The target is a HIT family protein from Gammaproteobacteria. Its binding site spans strands, loops and a helical surface, with a patch of leucines and phenylalanines bordered by charged residues. Every structure and binding outcome here is computed, and none is measured.

The target sequence is: MFALDPRLEQDTLLLGDFPLSHLLLMNDARYPWFILVPRREDVTELFQLDVDDQQVLWREATLLAEVLKDTFRADKMNVANLGNVVSQLHMHVIVRRRGDDAWPGPVLS

The starting design is a 94-residue minibinder: MSEEEELEELLEELEEFNFLIKSKDEFYIAILGEKLKDGTKRLKFIFGDKKKKELSAHIIEFDENDKVISHRPLGMSKEKAEKKAKKIEEILKK

Co-folded model of the target and the binder:
């Protein structure tokens, strides 16, 4: 049975469900920061998703990123998987601007 | 204005949404992003679930510095959601 990791749940607002993923909004005022969590049990790495799910995840991420880039007139979108703190597979989709707090570095470093 | 009335107004705007994502048999997702005159950015997410007969939305606003300033969840009764699902399907066919 799929369950969202409590640490992700605590730090975010659940907005709704894309076909594969929970869509979360990160509670961090420095960046417009969204997270996609594929609703698959025991998945910690991208390659553990089957090929069709990998394609769906990328479509969800790229469609979201396009809307965000247009809306915010962002300088860049950052799309990333890390997982060093929370191992449950989750994909970050983050609006970036020249001069934001981490620029030019990644938000998660 | 009630949450249902506000959601009904959003659905009247659905044809103007920038991106529409639908799952063939289960879900409808519409996303609209807009930039207001004062620099506020507003995102509108509409989620439909055909099996649960649910329709909901979230409106999120960010200030000119991209900080979240509001989040409004919206929902409607199951009966109304069923009626609106037919309209949404008609729009998405186009």
């Amino acid at each position: 049975m799929f369950a969202l990791d409590p640490r992700l749940e605590q730090d975010t607002l659940l907005l709704g469900d894309f076909p594969l993923s929970h869509l979360l909004l990160m509670n961090d005022a420095r960046y417009p920061w969204f997270i996609l969590v594929p609703r698959r049990e025991d998945v910690t790495e991208l390659f553990q998703l089957d090929v069709d799910d990998q394609q769906v995840l990328w479509r969800e991420a790229t469609l979201l990123a396009e809307v965000l880039k247009d809306t915010f007139r962002a300088d860049k979108m950052n799309v990333a998987n890390l997982g060093n703190v929370v191992s449950q597979l989750h994909m970050h989709v983050i609006v970036r601007r020249r001069g934001d707090d981490a620029w030019p570095g990644p938000v998660l470093s | 204005m009630s949450e249902e009335e506000e959601l009904e107004e959003l659905l009247e705007e659905l044809e103007e949404f920038n991106f529409l994502i639908k799952s063939k048999d289960e879900f409808y997702i519409a996303i609209l992003g807009e930039k207001l005159k004062d620099g506020t950015k507003r995102l509108k997410f509409i989620f439909g679930d055909k099996k649960k007969k649910e329709l909901s939305a979230h409106i999120i606003e960010f200030d000119e510095n991209d900080k979240v300033i509001s989040h409004r969840p919206l929902g409607m009764s199951k009966e109304k959601a069923e009626k609106k699902a037919k309209k949404i399907e008609e729009i998405l066919k186009k």

Each step makes replacements in the best binder so far, called the reference, and is judged against it.

## Step 1: Positions 33 and 43

Could glycine 33 to threonine and leucine 43 to valine boost affinity? No, predicted binding falls sharply, and no reliable pose emerges. The binder's Leu43, on its third strand, normally rests against target Phe34, Leu68 and Thr71. Valine may be too short to reach them, or threonine may crowd the spot where glycine skims target Val67 and Thr71.

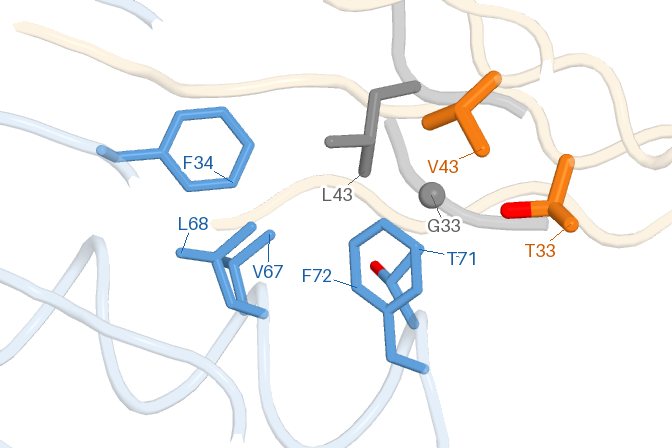
Leucine 43 to valine and glycine 33 to threonine near target Phe34, Val67, Leu68 and Thr71, with old side chains gray, new ones orange and target residues blue. Only one of the repeated predictions is pictured each time, with dashes for its possible hydrogen bonds; the text counts only contacts that most of the models share.

## Step 2: Positions 62 and 67

Would I regret ordering phenylalanine 62 to histidine with lysine 67 to arginine? Probably: modelled binding is much worse, and the pose changes. Binder Phe62 lies against target Pro32 and Phe72, whereas the more polar histidine meets target Ala29. Position 67 trades that alanine for a hydrogen bond to the target's Asn27 backbone, apparently poor compensation.

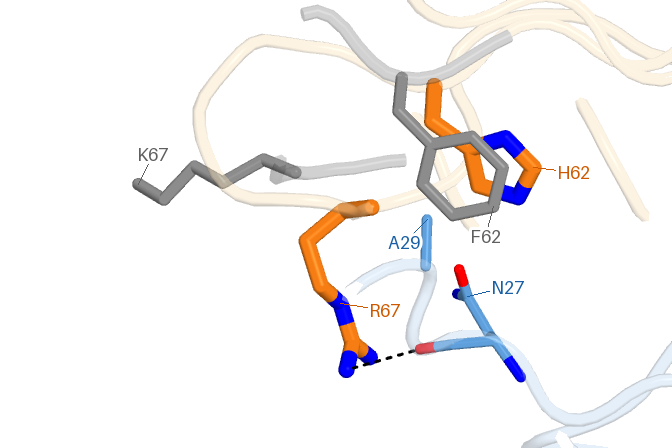
Phenylalanine 62 to histidine and lysine 67 to arginine near target Asn27 and Ala29, with the old binder laid onto the new pose.

## Step 3: Positions 19 and 66

Do phenylalanine 19 to tryptophan and aspartate 66 to glutamate weaken the binder? Yes, it is predicted to be far weaker, with no convincing placement. In the reference, binder Asp66 touches target Pro32 and Phe72 and forms a salt bridge with target Arg97. Both replacements keep their chemical class but add size, so fit may be the problem.

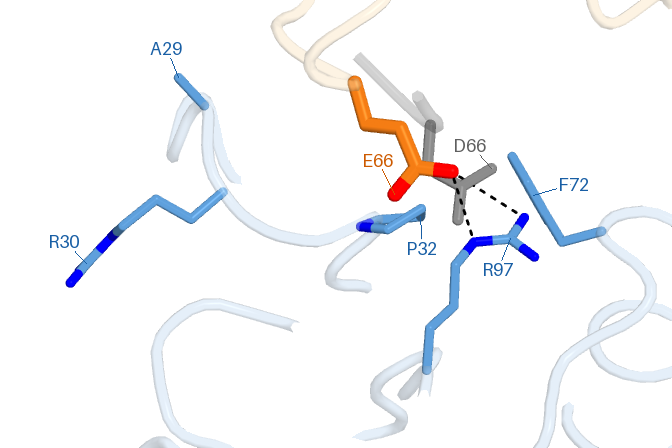
Aspartate 66 to glutamate beside target Pro32, Phe72 and Arg97.

## Step 4: Positions 27 and 60

Do phenylalanine 27 to tryptophan and isoleucine 60 to threonine raise, lower or preserve binding? They lower predicted binding greatly and leave the pose uncertain. Binder Ile60, on the fourth strand, covers target Leu15 and Leu25, which a smaller, polar threonine may do poorly. The bulkier tryptophan could also contribute.

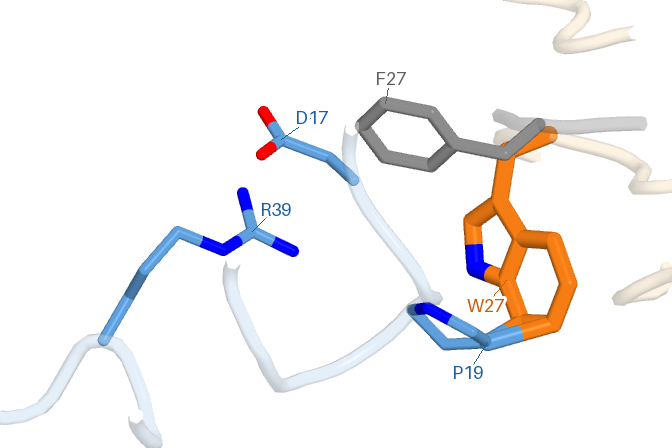
Phenylalanine 27 to tryptophan near target Asp17, Pro19 and Arg39.

## Step 5: Position 27

Compared with the reference, does phenylalanine 27 to proline improve binding? Yes, predicted binding improves, and the replacement is kept. Phenylalanine only grazes target Asp17 and Arg39, while proline also brushes target Phe18 and Pro19. Such light contacts explain little, though proline's rigid ring may steady this end of the binder's second strand.

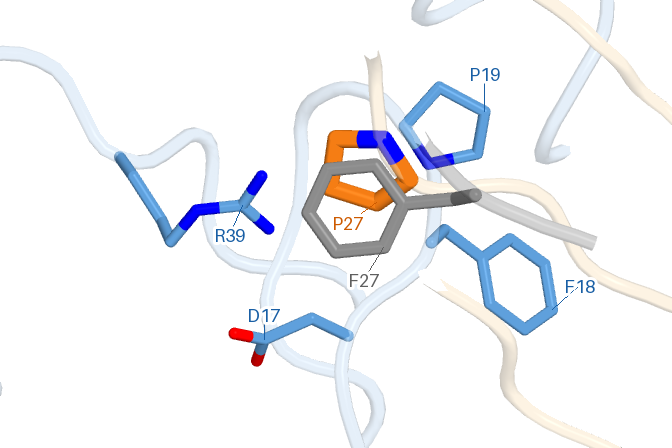
Phenylalanine 27 to proline beside target Asp17, Phe18, Pro19 and Arg39.

## Step 6: Positions 18, 31, 35 and 47

Could asparagine 18 to arginine, isoleucine 31 to glutamate, lysine 35 to leucine and phenylalanine 47 to methionine strengthen binding? No, computed binding drops steeply. The arginine gains salt bridges to target Glu66 and Asp70. However, position 31 loses target Phe18, Leu63 and Leu64, and position 47 loses target Leu15 and Leu23. The new charge pairs seem unable to repay the lost hydrophobic packing.

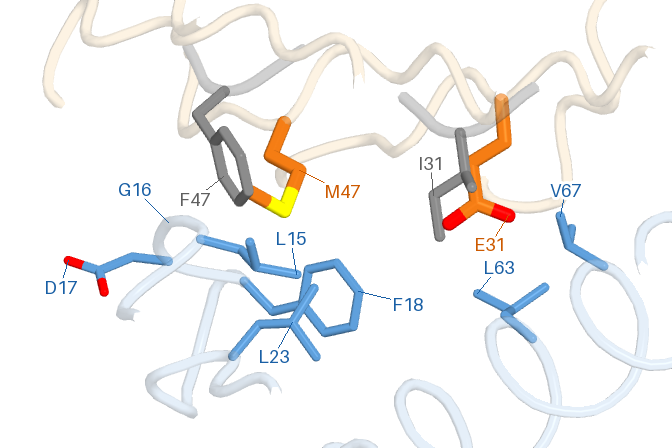
Phenylalanine 47 to methionine and isoleucine 31 to glutamate among target Leu15, Phe18, Leu23, Leu63 and Val67.

## Step 7: Positions 21 and 23

Is isoleucine 21 to glutamate with serine 23 to glycine an order I'd regret? No, it improves modelled binding and becomes the reference. Neither loop position makes firm contact before or after, although binder Asn18 now settles against target Leu63. Glutamate may suit a spot near target Arg59, and glycine may let the loop relax, but their effects cannot be separated.

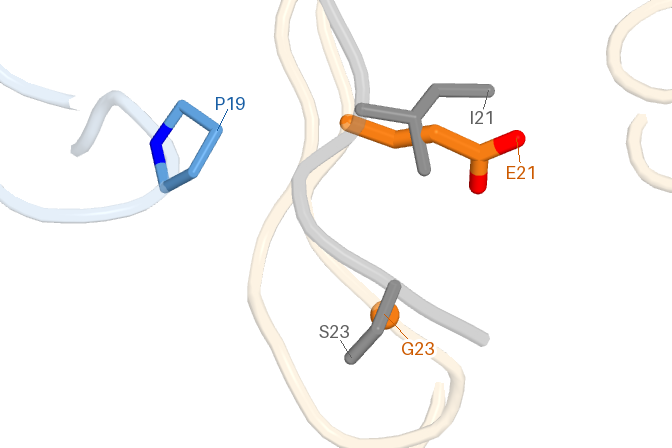
Isoleucine 21 to glutamate and serine 23 to glycine near target Pro19.

## Step 8: Positions 21, 45, 47 and 66

Do glutamate 21 to valine, phenylalanine 45 to tryptophan, phenylalanine 47 to leucine and aspartate 66 to isoleucine make a weaker binder? Yes, far weaker by prediction, with no dependable pose. Binder Phe45, on the third strand, nestles among target Leu15, Leu23, Phe34 and Leu64, where tryptophan may not fit. Isoleucine also cannot keep the salt bridge to target Arg97.

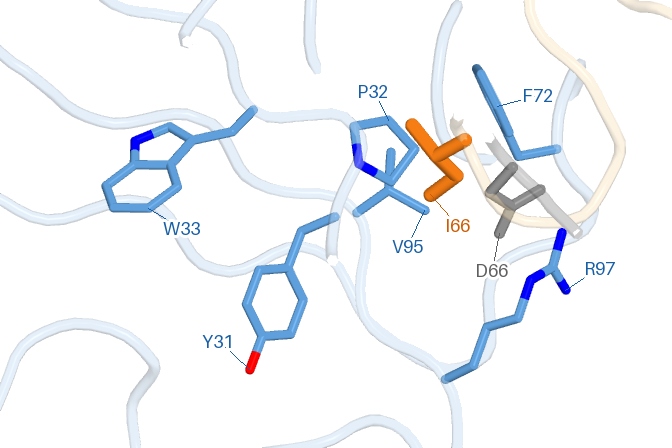
Aspartate 66 to isoleucine near target Pro32, Phe72 and Arg97, with the variant laid onto the reference pose.

## Step 9: Position 19

Does phenylalanine 19 to methionine raise, lower or preserve binding? It roughly preserves predicted binding, so the reference stays. Either side chain on this first strand only skims target Leu63, which suggests there is little to gain or lose in the swap.

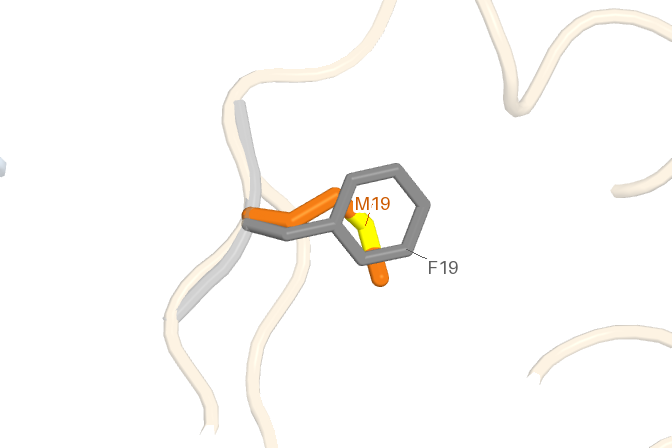
Phenylalanine 19 to methionine, with no target residue close enough to draw.

## Step 10: Positions 35, 41, 67 and 68

Does a version with lysine 35 to alanine, lysine 41 to glutamine, lysine 67 to arginine and valine 68 to methionine beat the reference? No, computed binding declines. Glutamine turns a like-charge encounter with target Arg97 into a hydrogen bond, but gives up packing against target Thr71. Position 67 loses its hydrogen bond to the target's Ala29 backbone, and binder Lys22 its salt bridge to target Asp53. Together these losses may outweigh the gain.

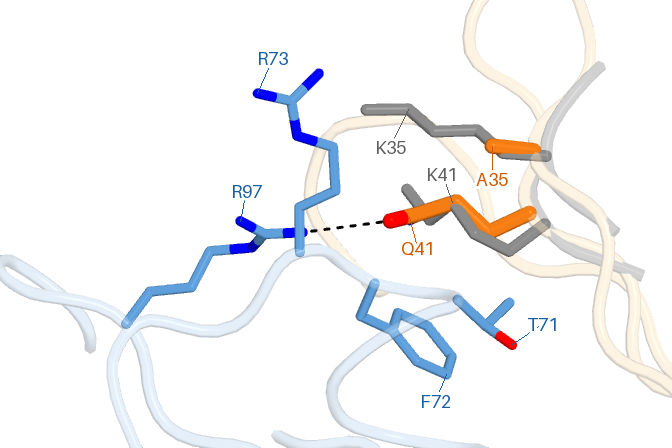
Lysine 41 to glutamine and lysine 35 to alanine beside target Thr71, Phe72, Arg73 and Arg97.

## Step 11: Positions 47, 58, 62 and 66

Could phenylalanine 47 to histidine, histidine 58 to tyrosine, phenylalanine 62 to valine and aspartate 66 to methionine boost affinity? No, expected affinity plunges, and the binder cannot be placed reliably. In the reference, positions 47 and 58 share target Leu15, while 62 and 66 share target Pro32 and Phe72. Disturbing both patches probably removes too much support.

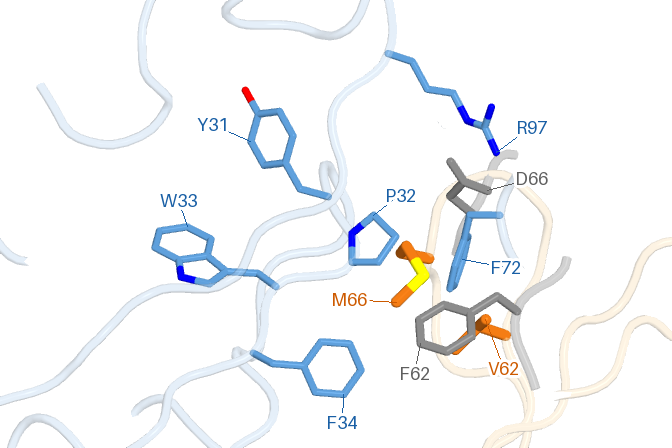
Aspartate 66 to methionine and phenylalanine 62 to valine near target Pro32, Phe72 and Arg97, overlaid on the reference pose.

## Step 12: Positions 22, 26, 43 and 62

Would I regret ordering lysine 22 to isoleucine, glutamate 26 to lysine, leucine 43 to lysine and phenylalanine 62 to valine? Probably: predicted binding is far worse, with no trustworthy pose. Lysine at 43 would push a charge against target Phe34, Leu68 and Phe72. Burying an unpaired charge is costly, though the other replacements may share the blame.

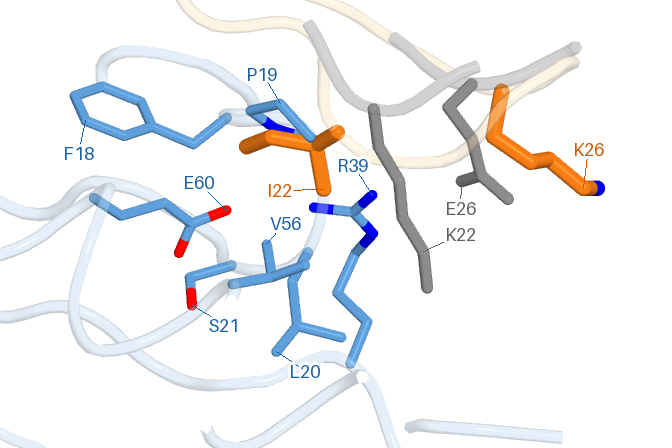
Lysine 22 to isoleucine and glutamate 26 to lysine near target Pro19, Arg39 and Val56, overlaid on the reference pose.

## Step 13: Positions 19, 43, 45 and 47

Do phenylalanine 19 to valine, leucine 43 to serine, phenylalanine 45 to tryptophan and phenylalanine 47 to tyrosine weaken binding? Yes, modelled binding is much weaker, and the pose is unresolved. Side chains alternate along a strand, so binder positions 43, 45 and 47 all face the target's hydrophobic patch. Changing size and polarity along this row plausibly spoils the match.

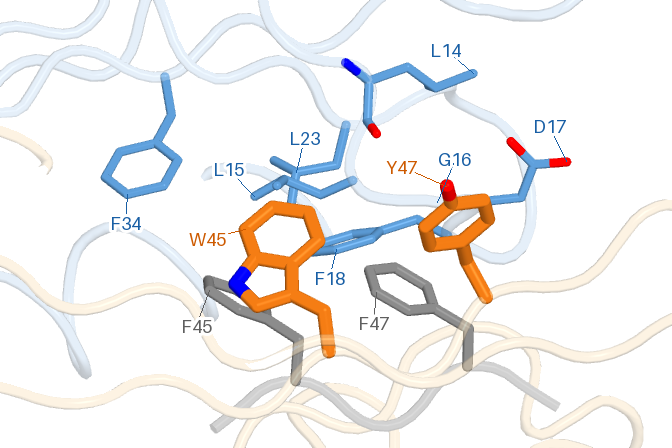
Phenylalanine 47 to tyrosine and phenylalanine 45 to tryptophan near target Leu15, Phe18, Leu23 and Phe34, overlaid on the reference pose.

## Step 14: Positions 27 and 43

Do proline 27 to alanine and leucine 43 to glutamate raise, lower or preserve binding? They lower computed binding substantially. Glutamate forms a hydrogen bond to target Thr71 but loses target Phe34, and its charge likely sits poorly beside target Leu68 and Phe72. Alanine also gives up the packing that proline makes with target Asp17 in the current reference.

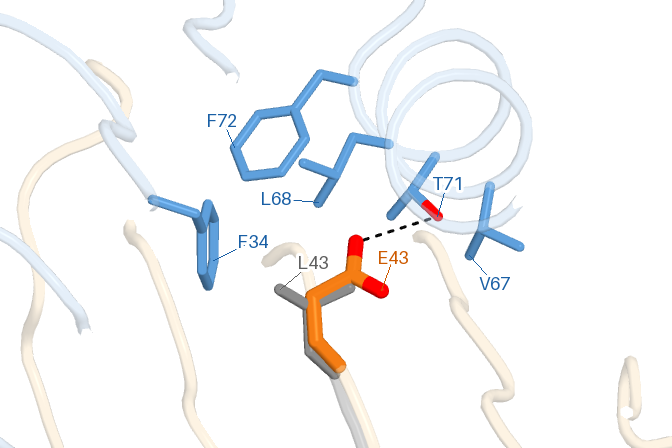
Leucine 43 to glutamate among target Phe34, Leu68, Thr71 and Phe72.

## Step 15: Position 47

Against the reference, does phenylalanine 47 to glutamine improve binding? No, predicted binding declines severely. The ring spreads across target Leu15, Gly16, Asp17, Phe18 and Leu23, whereas glutamine offers just a hydrogen bond to the target's Asp17 backbone. Because this replacement comes alone, it is good evidence that broad nonpolar packing matters here.

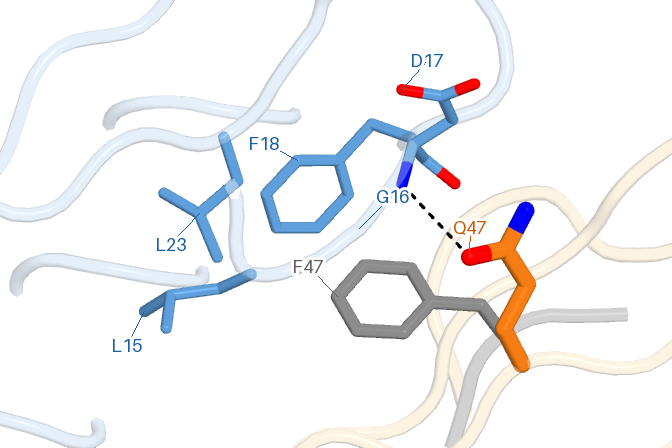
Phenylalanine 47 to glutamine beside target Leu15, Gly16, Asp17, Phe18 and Leu23.

## Step 16: Positions 22 and 45

Could lysine 22 to tyrosine and phenylalanine 45 to valine tighten binding? No, it is predicted to loosen greatly. Valine makes no lasting contact with the target, apparently too short for the pocket that phenylalanine fills. Tyrosine leans on target Pro19 and Val56 but sacrifices the salt bridge to target Asp53.

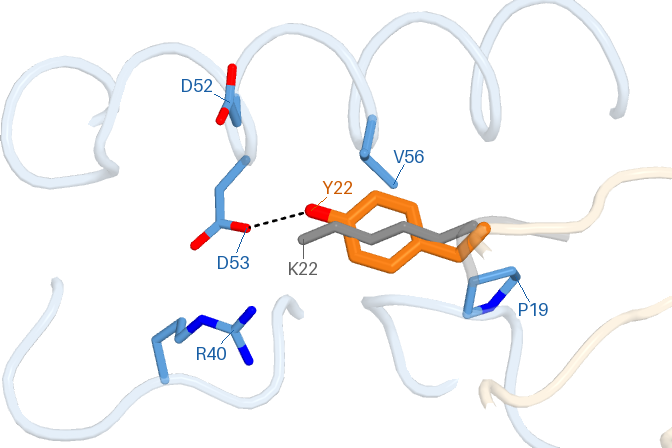
Lysine 22 to tyrosine near target Pro19, Arg40, Asp53 and Val56.

## Step 17: Positions 22, 32, 35 and 94

Would I regret ordering lysine 22 to serine, leucine 32 to asparagine, lysine 35 to arginine and lysine 94 to arginine? No, modelled binding improves, and all four carry forward. Where lysine 35 hardly reaches the target, arginine lies along target Thr71 and Arg73, despite the latter's like charge, and hydrogen bonds to the backbone of target Asp70 and Thr71.

Serine drops the salt bridge to target Asp53, but binder Lys24 now pairs with target Asp50 and Asp53. Either set of new contacts could explain the gain, while positions 32 and 94 make little or no contact.

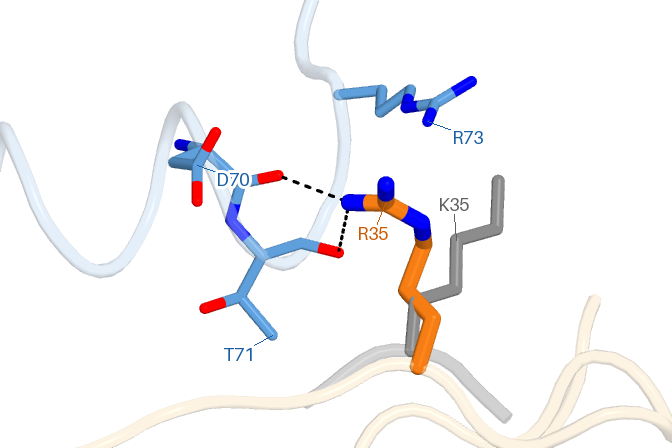
Lysine 35 to arginine beside target Asp70, Thr71 and Arg73.

## Step 18: Positions 31, 62, 67 and 68

Do isoleucine 31 to proline, phenylalanine 62 to isoleucine, lysine 67 to leucine and valine 68 to phenylalanine weaken the binder? Yes, it is predicted to be far weaker, with no credible pose. Binder Ile31 sits against target Phe18, Leu63 and Val67. Proline lacks a backbone amide hydrogen and may disrupt the strand there, while position 62 loses the ring that meets target Pro32 and Phe72.

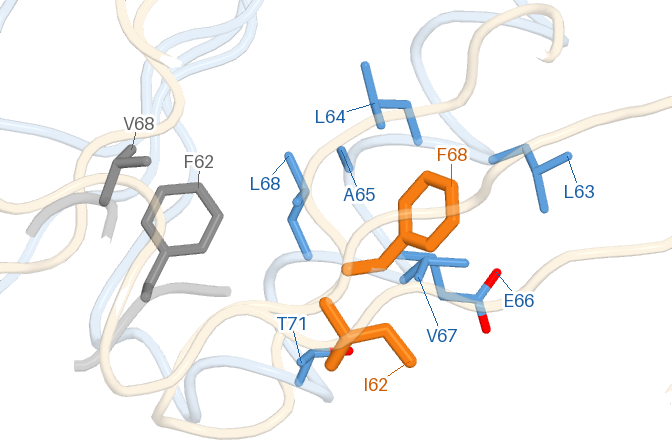
Valine 68 to phenylalanine and phenylalanine 62 to isoleucine, overlaid on the reference pose, with target Leu63, Val67, Leu68 and Thr71.

## What this target wants

The best design comes from step 17 and keeps the replacements from steps 5 and 7. It is predicted to bind far better than the start, with a confidently modelled interface.

Its sequence is: MSEEEELEELLEELEEFNFLESGKDEPYIAINGERLKDGTKRLKFIFGDKKKKELSAHIIEFDENDKVISHRPLGMSKEKAEKKAKKIEEILKR

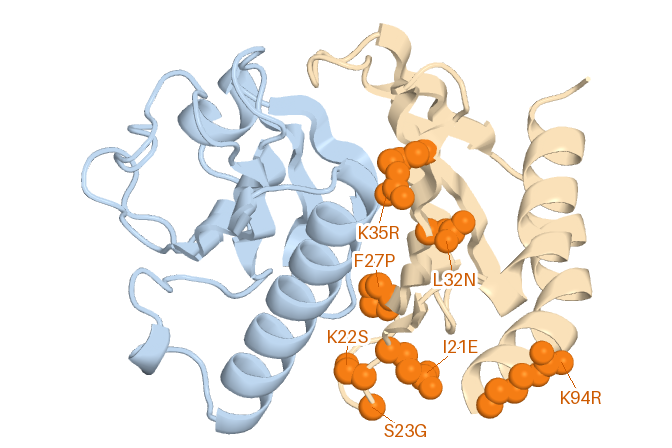
The final complex, with the target pale blue, the binder pale orange and side chains that differ from the start as orange spheres.

The predictions favor a hydrophobic sheet face built around binder Leu43, Phe45 and Phe47, covering target Leu15, Leu23, Phe34, Leu64 and Leu68. On one flank, binder Ile29 and Ile31 meet target Phe18. On the other, binder Ile60 covers target Leu15 and Leu25, and binder Phe62 meets target Pro32 and Phe72. The case for the ring at 47 is the most direct, since no other position in this core is changed alone.

At the rim, the favored binder has proline at 27 and charged side chains with partners: Arg35 for the backbone of target Asp70 and Thr71, Asp66 for target Arg97, Lys24 for target Asp50 and Asp53, and Asp25 for target Arg40. The predicted gains all come from replacements outside the core. Within it, the predictions argue against adding charge, shrinking or enlarging well-fitted side chains, and trading broad hydrophobic contact for a hydrogen bond.